Researcher: An exposed tyrosine sits near an open strand edge on our target, a cadherin domain of human Cadherin-23.

The target sequence is: TKAEYTAGVATDAKVGSELIQVLALDADIGNNSLVFYSILAIHYFRALANDSEDVGQVFTMGSMDGILRTFDLFMAYSPGYFVVDIVARDLAGHNDTAIIGIYILRDDQRVKIVINEIPDRVRGFEEEF

The starting minibinder, 63 residues long, is: SRRIEFEFPLPGADSDEELEFMATAAGRQLAFDARQGMTARQYREVSRQIQEMFAEERRRRAQ

Folding the sequences together gives this model.
């Protein structure tokens, strides 16, 4: 399966903040074996720039749990985004890759969109008041 | 009823470049959330609200 992930990171998120978890990058690898996750590369794109810039280790990857966490603050990188190349390896020698797109957001650039749902079992008989 | 929340980039931008970046980020986030199991109703309503926010911001900046 195609393994593309997307999340936002706040410019002032505390170092060590969890951003997103990658799991089961490829069903062919199987969850019965130990899987080791690591970062292959971090590419930074300022705003809509066509060229990436090299950056230091601004994220960490939990090798066993696949959780991407911050390792820096991101005020100097706004506006912009990261593309993080991830590899998963098992003990049988299988490798698979994924990418994670991380968009940098200021606190005033986050919005919650709320949807009210009517449960299916009551939809045909009662309406939400 | 049940409240379901989605978090997206807000289009409050200080430049046209930043606005385009925010629109791109919102579109990519919507596509990802849709792959994670949005219903058709959820997709239509979230998409509609996102489009309205960015249209309003474009009008504001054109003044």
């Amino acid at each position: 399966t195609k393994a593309e992930y997307t999340a936002g990171v706040a410019t002032d998120a505390k170092v060590g903040s969890e951003l997103i978890q990658v799991l089961a990058l490829d069903a062919d690898i199987g969850n019965n074996s130990l899987v080791f996750y690591s970062i292959l590369a971090i590419h930074y794109f300022r705003a809509l720039a066509n060229d990436s810039e090299d950056v230091g280790q601004v994220f960490t990857m939990g090798s066993m749990d696949g959780i991407l966490r911050t390792f820096d603050l991101f005020m100097a990188y706004s506006p912009g985004y990261f593309v993080v190349d991830i590899v998963a390896r098992d003990l049988a020698g299988h490798n698979d890759t994924a990418i994670i797109g991380i968009y940098i957001l200021r606190d005033d650039q986050r919005v919650k969109i709320v949807i009210n749902e009517i449960p299916d079992r009551v939809r045909g008989f009662e309406e939400e008041f | 009823s049940r409240r379901i929340e989605f978090e997206f980039p807000l289009p409050g931008a200080d430049s046209d470049e930043e606005l385009e970046f925010m629109a791109t980020a919102a579109g990519r986030q919507l596509a990802f959330d849709a792959r994670q199991g949005m219903t058709a109703r959820q997709y239509r309503e979230v998409s509609r609200q996102i489009q309205e926010m960015f249209a309003e911001e474009r009008r504001r900046r054109a003044q």

How do they meet?

Modeller: The binder's strand pairs with the target's backbone from Val111 to Glu117. Its first helix covers that tyrosine, target Tyr103, and its second covers target Ile113 and Ile115. All structures and binding changes here are computed predictions, not measurements.

Researcher: What does I4V do in the binder's strand?

Modeller: Predicted binding is about the same. Valine keeps the backbone hydrogen bond to target Ile115 but, being shorter, loses contact with target Glu117. The starting design remains the incumbent, our best so far.

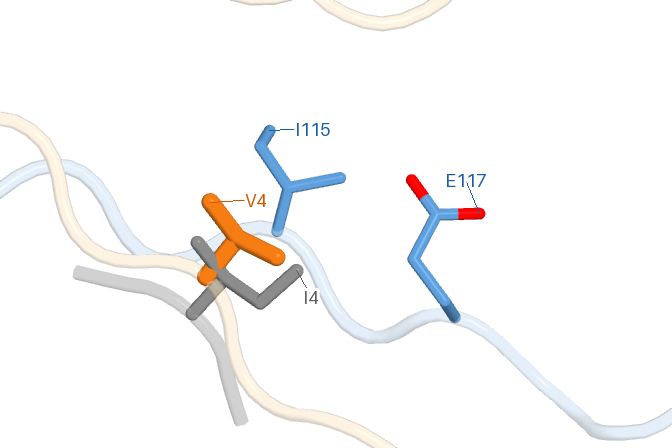
I4V beside target Ile115 and Glu117, with the old side chain gray, the new one orange and target residues blue. Here and below, any dashes link polar atoms that lie close in one sampled model; some don't hold up in repeat predictions, and the text doesn't count them.

Researcher: And I4R+F8E?

Modeller: This variant underperforms in silico and cannot be placed reliably. Binder Ile4 lay against target Glu117, and binder Phe8 against target Ile113. A charge beside that hydrophobic isoleucine may be costly, though the edits aren't separated here.

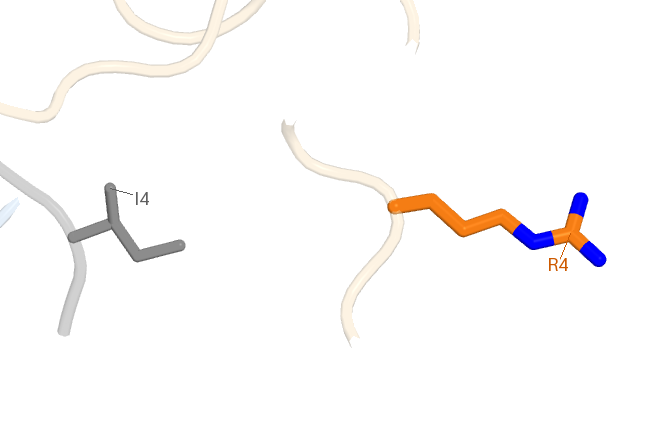
I4R, with the old binder overlaid on the new pose and no target residue near enough to draw.

Researcher: What about S1N+Q29M?

Modeller: The pair is predicted to be harmless, without improving on the incumbent. Binder Ser1 only grazed the target, while binder Gln29 rested on target Thr6. The new arrangement is uncertain, so contacts can't explain the tie.

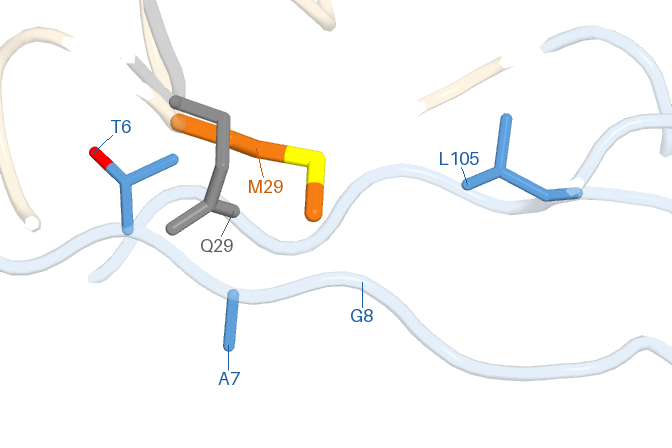
Q29M with target Thr6, Ala7, Gly8 and Leu105.

Researcher: M22H+R41Y changes both helices. How does it fare?

Modeller: It is computed to be neutral and isn't kept. Binder Met22 touched target Leu105 and Gln109, and binder Arg41 formed a salt bridge with target Glu117. Tyrosine lacks that charge, but where either new side chain settles is unclear.

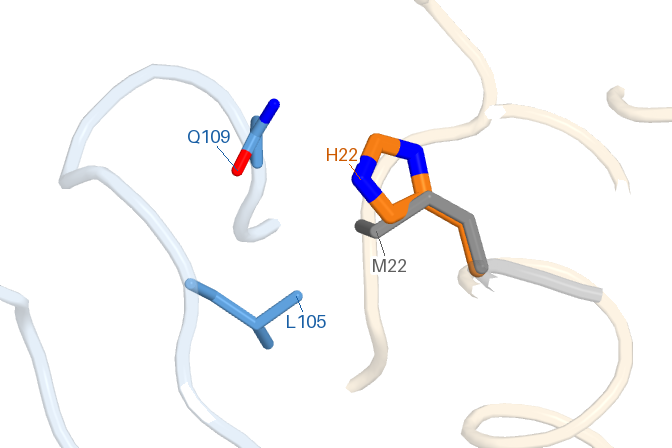
M22H with target Leu105 and Gln109.

Researcher: What happens with F8M+I50L?

Modeller: Predicted binding is stronger, making this the incumbent. Like the residues they replace, binder Met8 and Leu50 both touch target Ile113, and the backbone bond to target Val111 persists. Nearby, binder Gln29 replaces binder Arg28 in hydrogen bonding to target Tyr103. The reshaped hydrophobic pair may fit better, but neither edit can take sole credit.

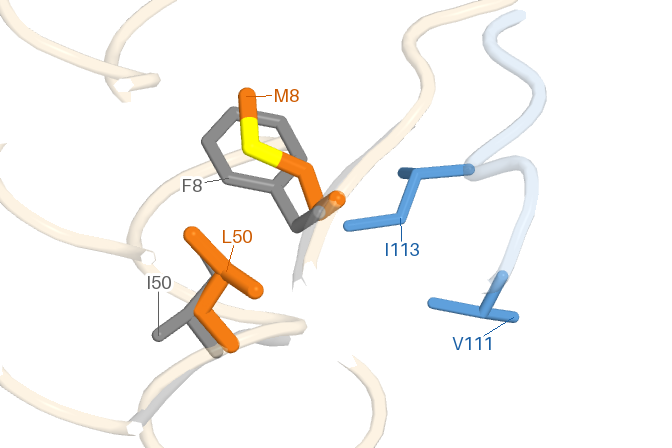
F8M+I50L with target Val111 and Ile113.

Researcher: On that background, I4R+E5I?

Modeller: Predicted binding hardly changes, so the incumbent stays. Binder Arg4 preserves the backbone bond to target Ile115 and the contact with target Glu117. Binder Ile5 trades a salt bridge with target Lys112 for simple packing. Tolerance of arginine here suggests that F8E was the earlier problem.

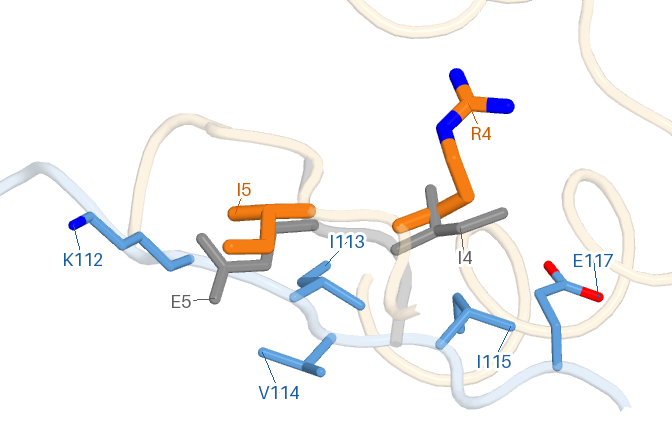
I4R+E5I with target Lys112, Ile113, Val114, Ile115 and Glu117.

Researcher: And I4V alone, on this incumbent?

Modeller: Now it is computed to be slightly favorable and is carried forward. Valine again keeps the backbone bond and gives up target Glu117, while binder Gln29 gains a hydrogen bond to the backbone of target Thr6. The local contacts don't explain this small gain.

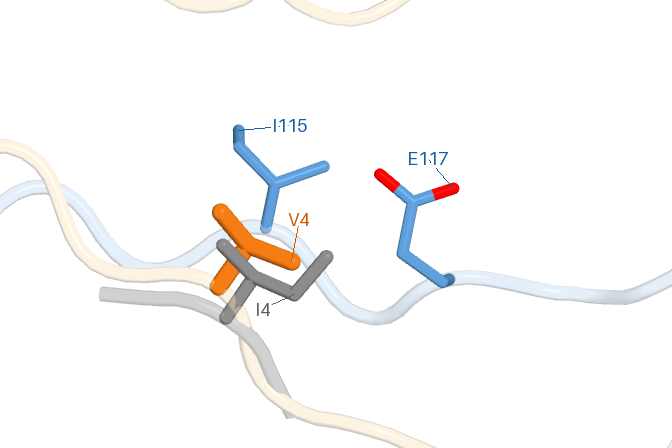
I4V with target Ile115 and Glu117.

Researcher: What does G12E do in the loop after the strand?

Modeller: It is computed to be neutral and is left behind. The backbone hydrogen bond switches from target Arg106 to target Gln109, and the new carboxylate approaches target Asp108. Any repulsion between those negative charges seems small or offset.

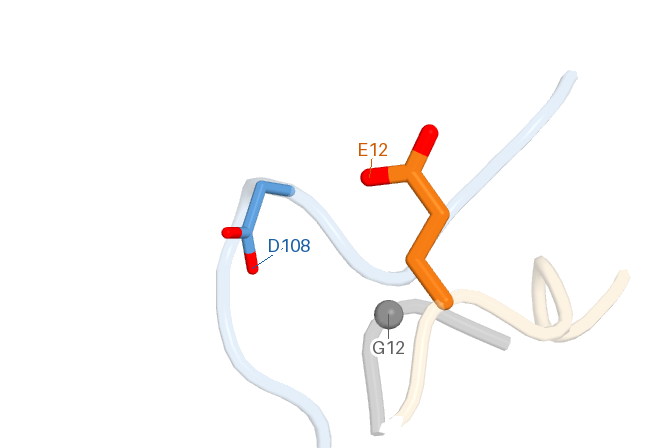
G12E with target Asp108.

Researcher: How about V4I+P9F?

Modeller: Predicted binding is far weaker, with no dependable structure for the complex. Binder Pro9 rested against target Leu105. Since isoleucine was already tolerated at binder position 4, the likelier cause is exchanging a compact, rigid proline for a bulky aromatic ring.

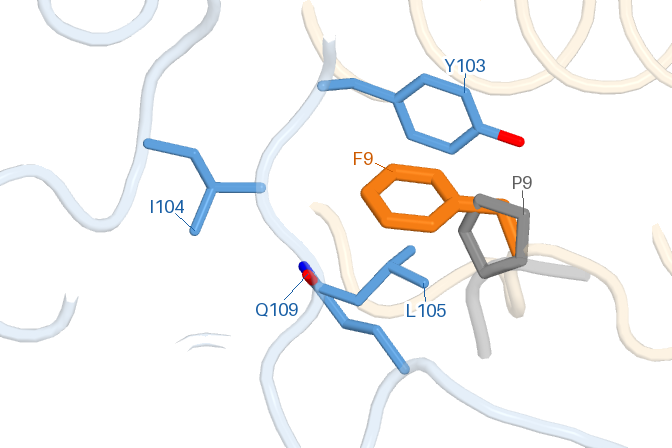
P9F with target Tyr103, Ile104, Leu105 and Gln109.

Researcher: And M22N+M53V?

Modeller: The pair is predicted to be very harmful, and its placement is unresolved. Binder Met22 reached target Leu105 and Gln109, while binder Met53 covered target Val111 and Ile113. Shortening both, and making one polar, may remove hydrophobic packing from each helix.

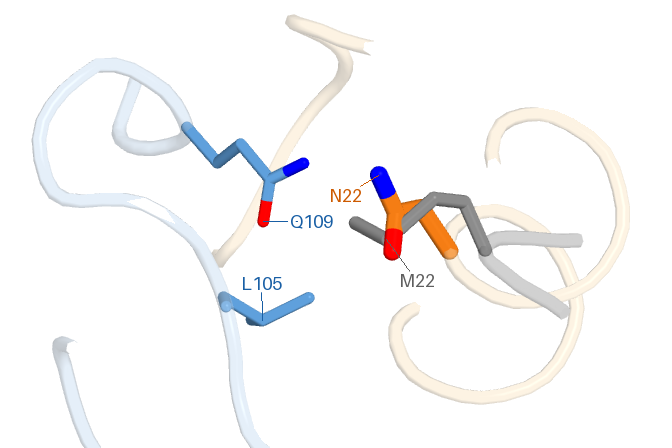
M22N with target Leu105 and Gln109.

Researcher: What comes of V4I+D14E?

Modeller: It is predicted to be harmless, but the incumbent stands. Isoleucine regains contact with target Glu117, and binder residue 14 only brushes target Arg106 with either acid. The difference between valine and isoleucine looks marginal.

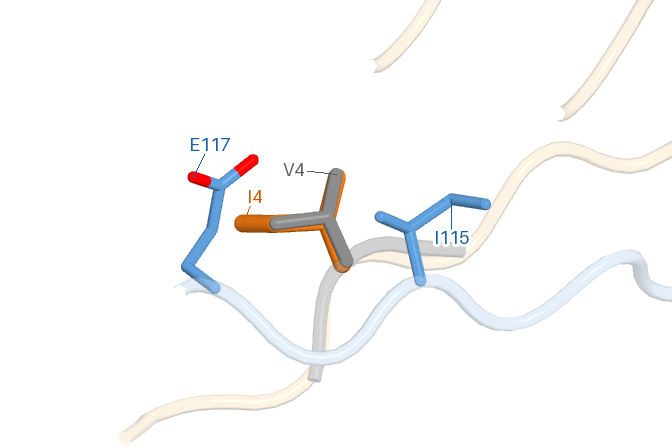
V4I with target Ile115 and Glu117.

Researcher: R2I+E17I replaces two charged residues. What follows?

Modeller: It underperforms badly in silico. Binder Arg2 paired through its backbone with target Glu117, and binder Glu17 lay against target Ala47 and Leu48. Isoleucine could in principle do either job, and without a trustworthy new structure the loss remains unexplained.

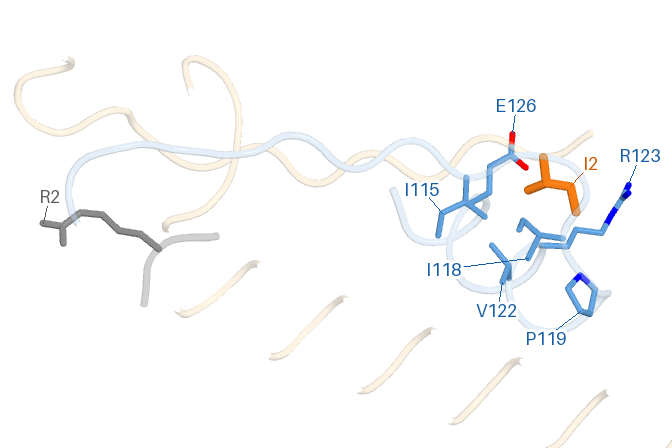
R2I, with the old binder overlaid on the new pose, near target Ile115, Ile118, Pro119, Val122, Arg123 and Glu126.

Researcher: What about V46F, in the second helix?

Modeller: It is computed to be strongly unfavorable. Binder Val46 sat against target Ile113 and Ile115. Phenylalanine is also hydrophobic but probably too large for that space, although the variant's geometry is too uncertain to show a clash.

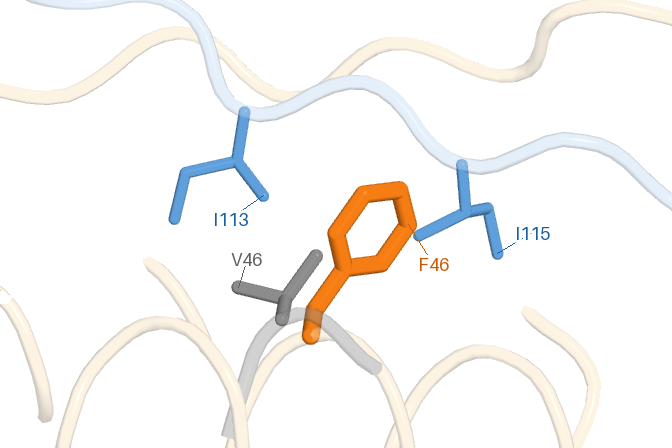
V46F with target Ile113 and Ile115.

Researcher: And P9Q+V46L?

Modeller: Predicted binding is weaker. Binder Leu46 still touches both target isoleucines, but binder Gln9 loses proline's contact with target Leu105. The binder shifts: its Arg3 replaces its Arg2 in backbone pairing with target Glu117, and its Val4 loses the bond to target Ile115. Either edit might be disturbing the strand's alignment.

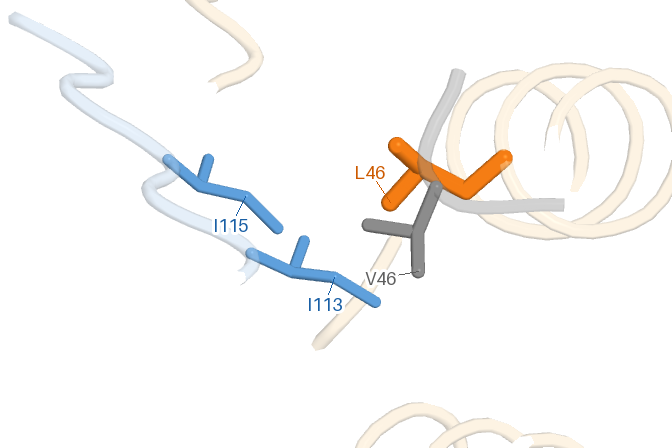
V46L with target Ile113 and Ile115.

Researcher: How does M8T+P9Q compare with the incumbent?

Modeller: It is predicted to be very harmful, and no clear binding mode emerges. Binder Met8 and Pro9 met target Ile113 and Leu105, respectively. Polar replacements plausibly suit those hydrophobic partners poorly, though their separate effects are unknown.

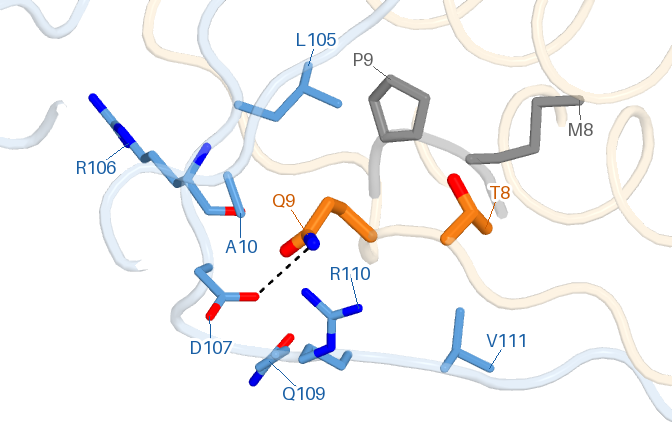
M8T+P9Q with target residues including Leu105, Arg106, Gln109, Arg110 and Val111.

Researcher: What does V4W do?

Modeller: Predicted binding is much weaker. Binder Val4 made a backbone bond to target Ile115, whereas tryptophan can't be positioned with confidence. Isoleucine and the long, flexible arginine are both tolerated here, so the broad, rigid ring may be what obstructs pairing.

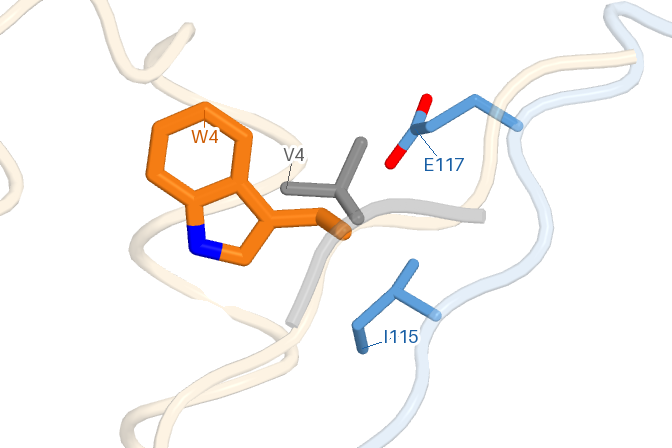
V4W with target Ile115 and Glu117.

Researcher: And L10G+M22L?

Modeller: It outperforms the incumbent by a wide margin in silico, and both edits are kept. Binder Gly10 retains the backbone bond to target Gln109 while shedding leucine's contacts with target Gln109, Arg110 and Val111. Binder Leu22 touches target Gln109 but no longer Leu105, and binder Met8 leaves target Ile113. Lost contacts don't explain a gain. Perhaps glycine relaxes the loop or leucine fits the helix better, but neither edit is isolated.

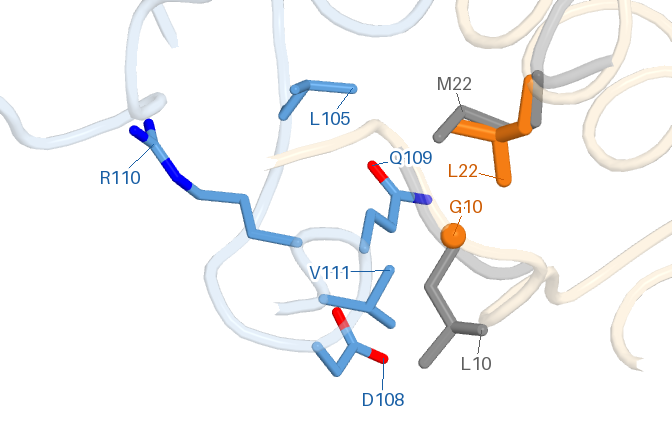
L10G+M22L with target Leu105, Asp108, Gln109, Arg110 and Val111.

Researcher: Which design is best overall?

Modeller: The one carrying I4V+F8M+L10G+M22L+I50L, whose predicted binding is far stronger than the starting design's, with a confidently modelled interface.

Its sequence is: SRRVEFEMPGPGADSDEELEFLATAAGRQLAFDARQGMTARQYREVSRQLQEMFAEERRRRAQ

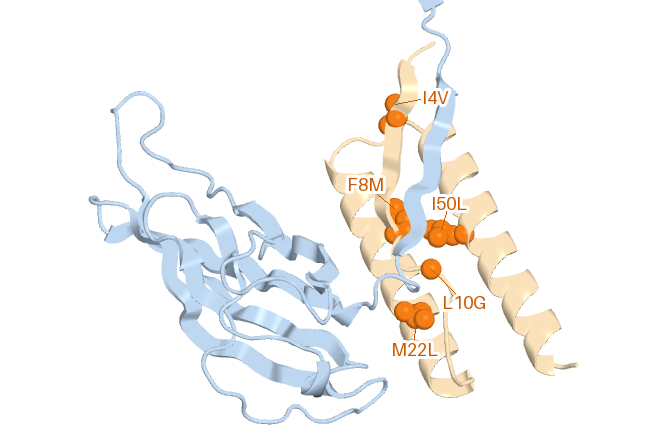
The final complex, with the target pale blue, the binder pale orange and side chains that differ from the start as orange spheres.

Researcher: So what does this target want from a binder?

Modeller: The predictions favor backbone pairing from binder positions 2, 4, 6, 8 and 10 to target Glu117, Ile115, Ile113, Val111 and Gln109. On the binder, they favor valine or isoleucine at 4, proline at 9, Met8 together with Leu50, and Gly10 together with Leu22. Binder Val46, Leu50 and Met53 supply aliphatic cover for the target strand's hydrophobic face.

In the final model, binder Phe21 and Arg28 meet target Tyr103, and binder Phe32 lies against target Tyr5 and Ile20. Binder Glu5, Glu7 and Glu18 pair with target Lys112, Arg110 and Arg106. No variant isolates those side chains' contributions.

The predictions disfavor large rings at binder positions 4 and 46. With less certainty, because the edits come in pairs, they also argue against replacing Pro9, putting a polar residue at 8, shortening 22 and 53 together, or placing isoleucine at both 2 and 17.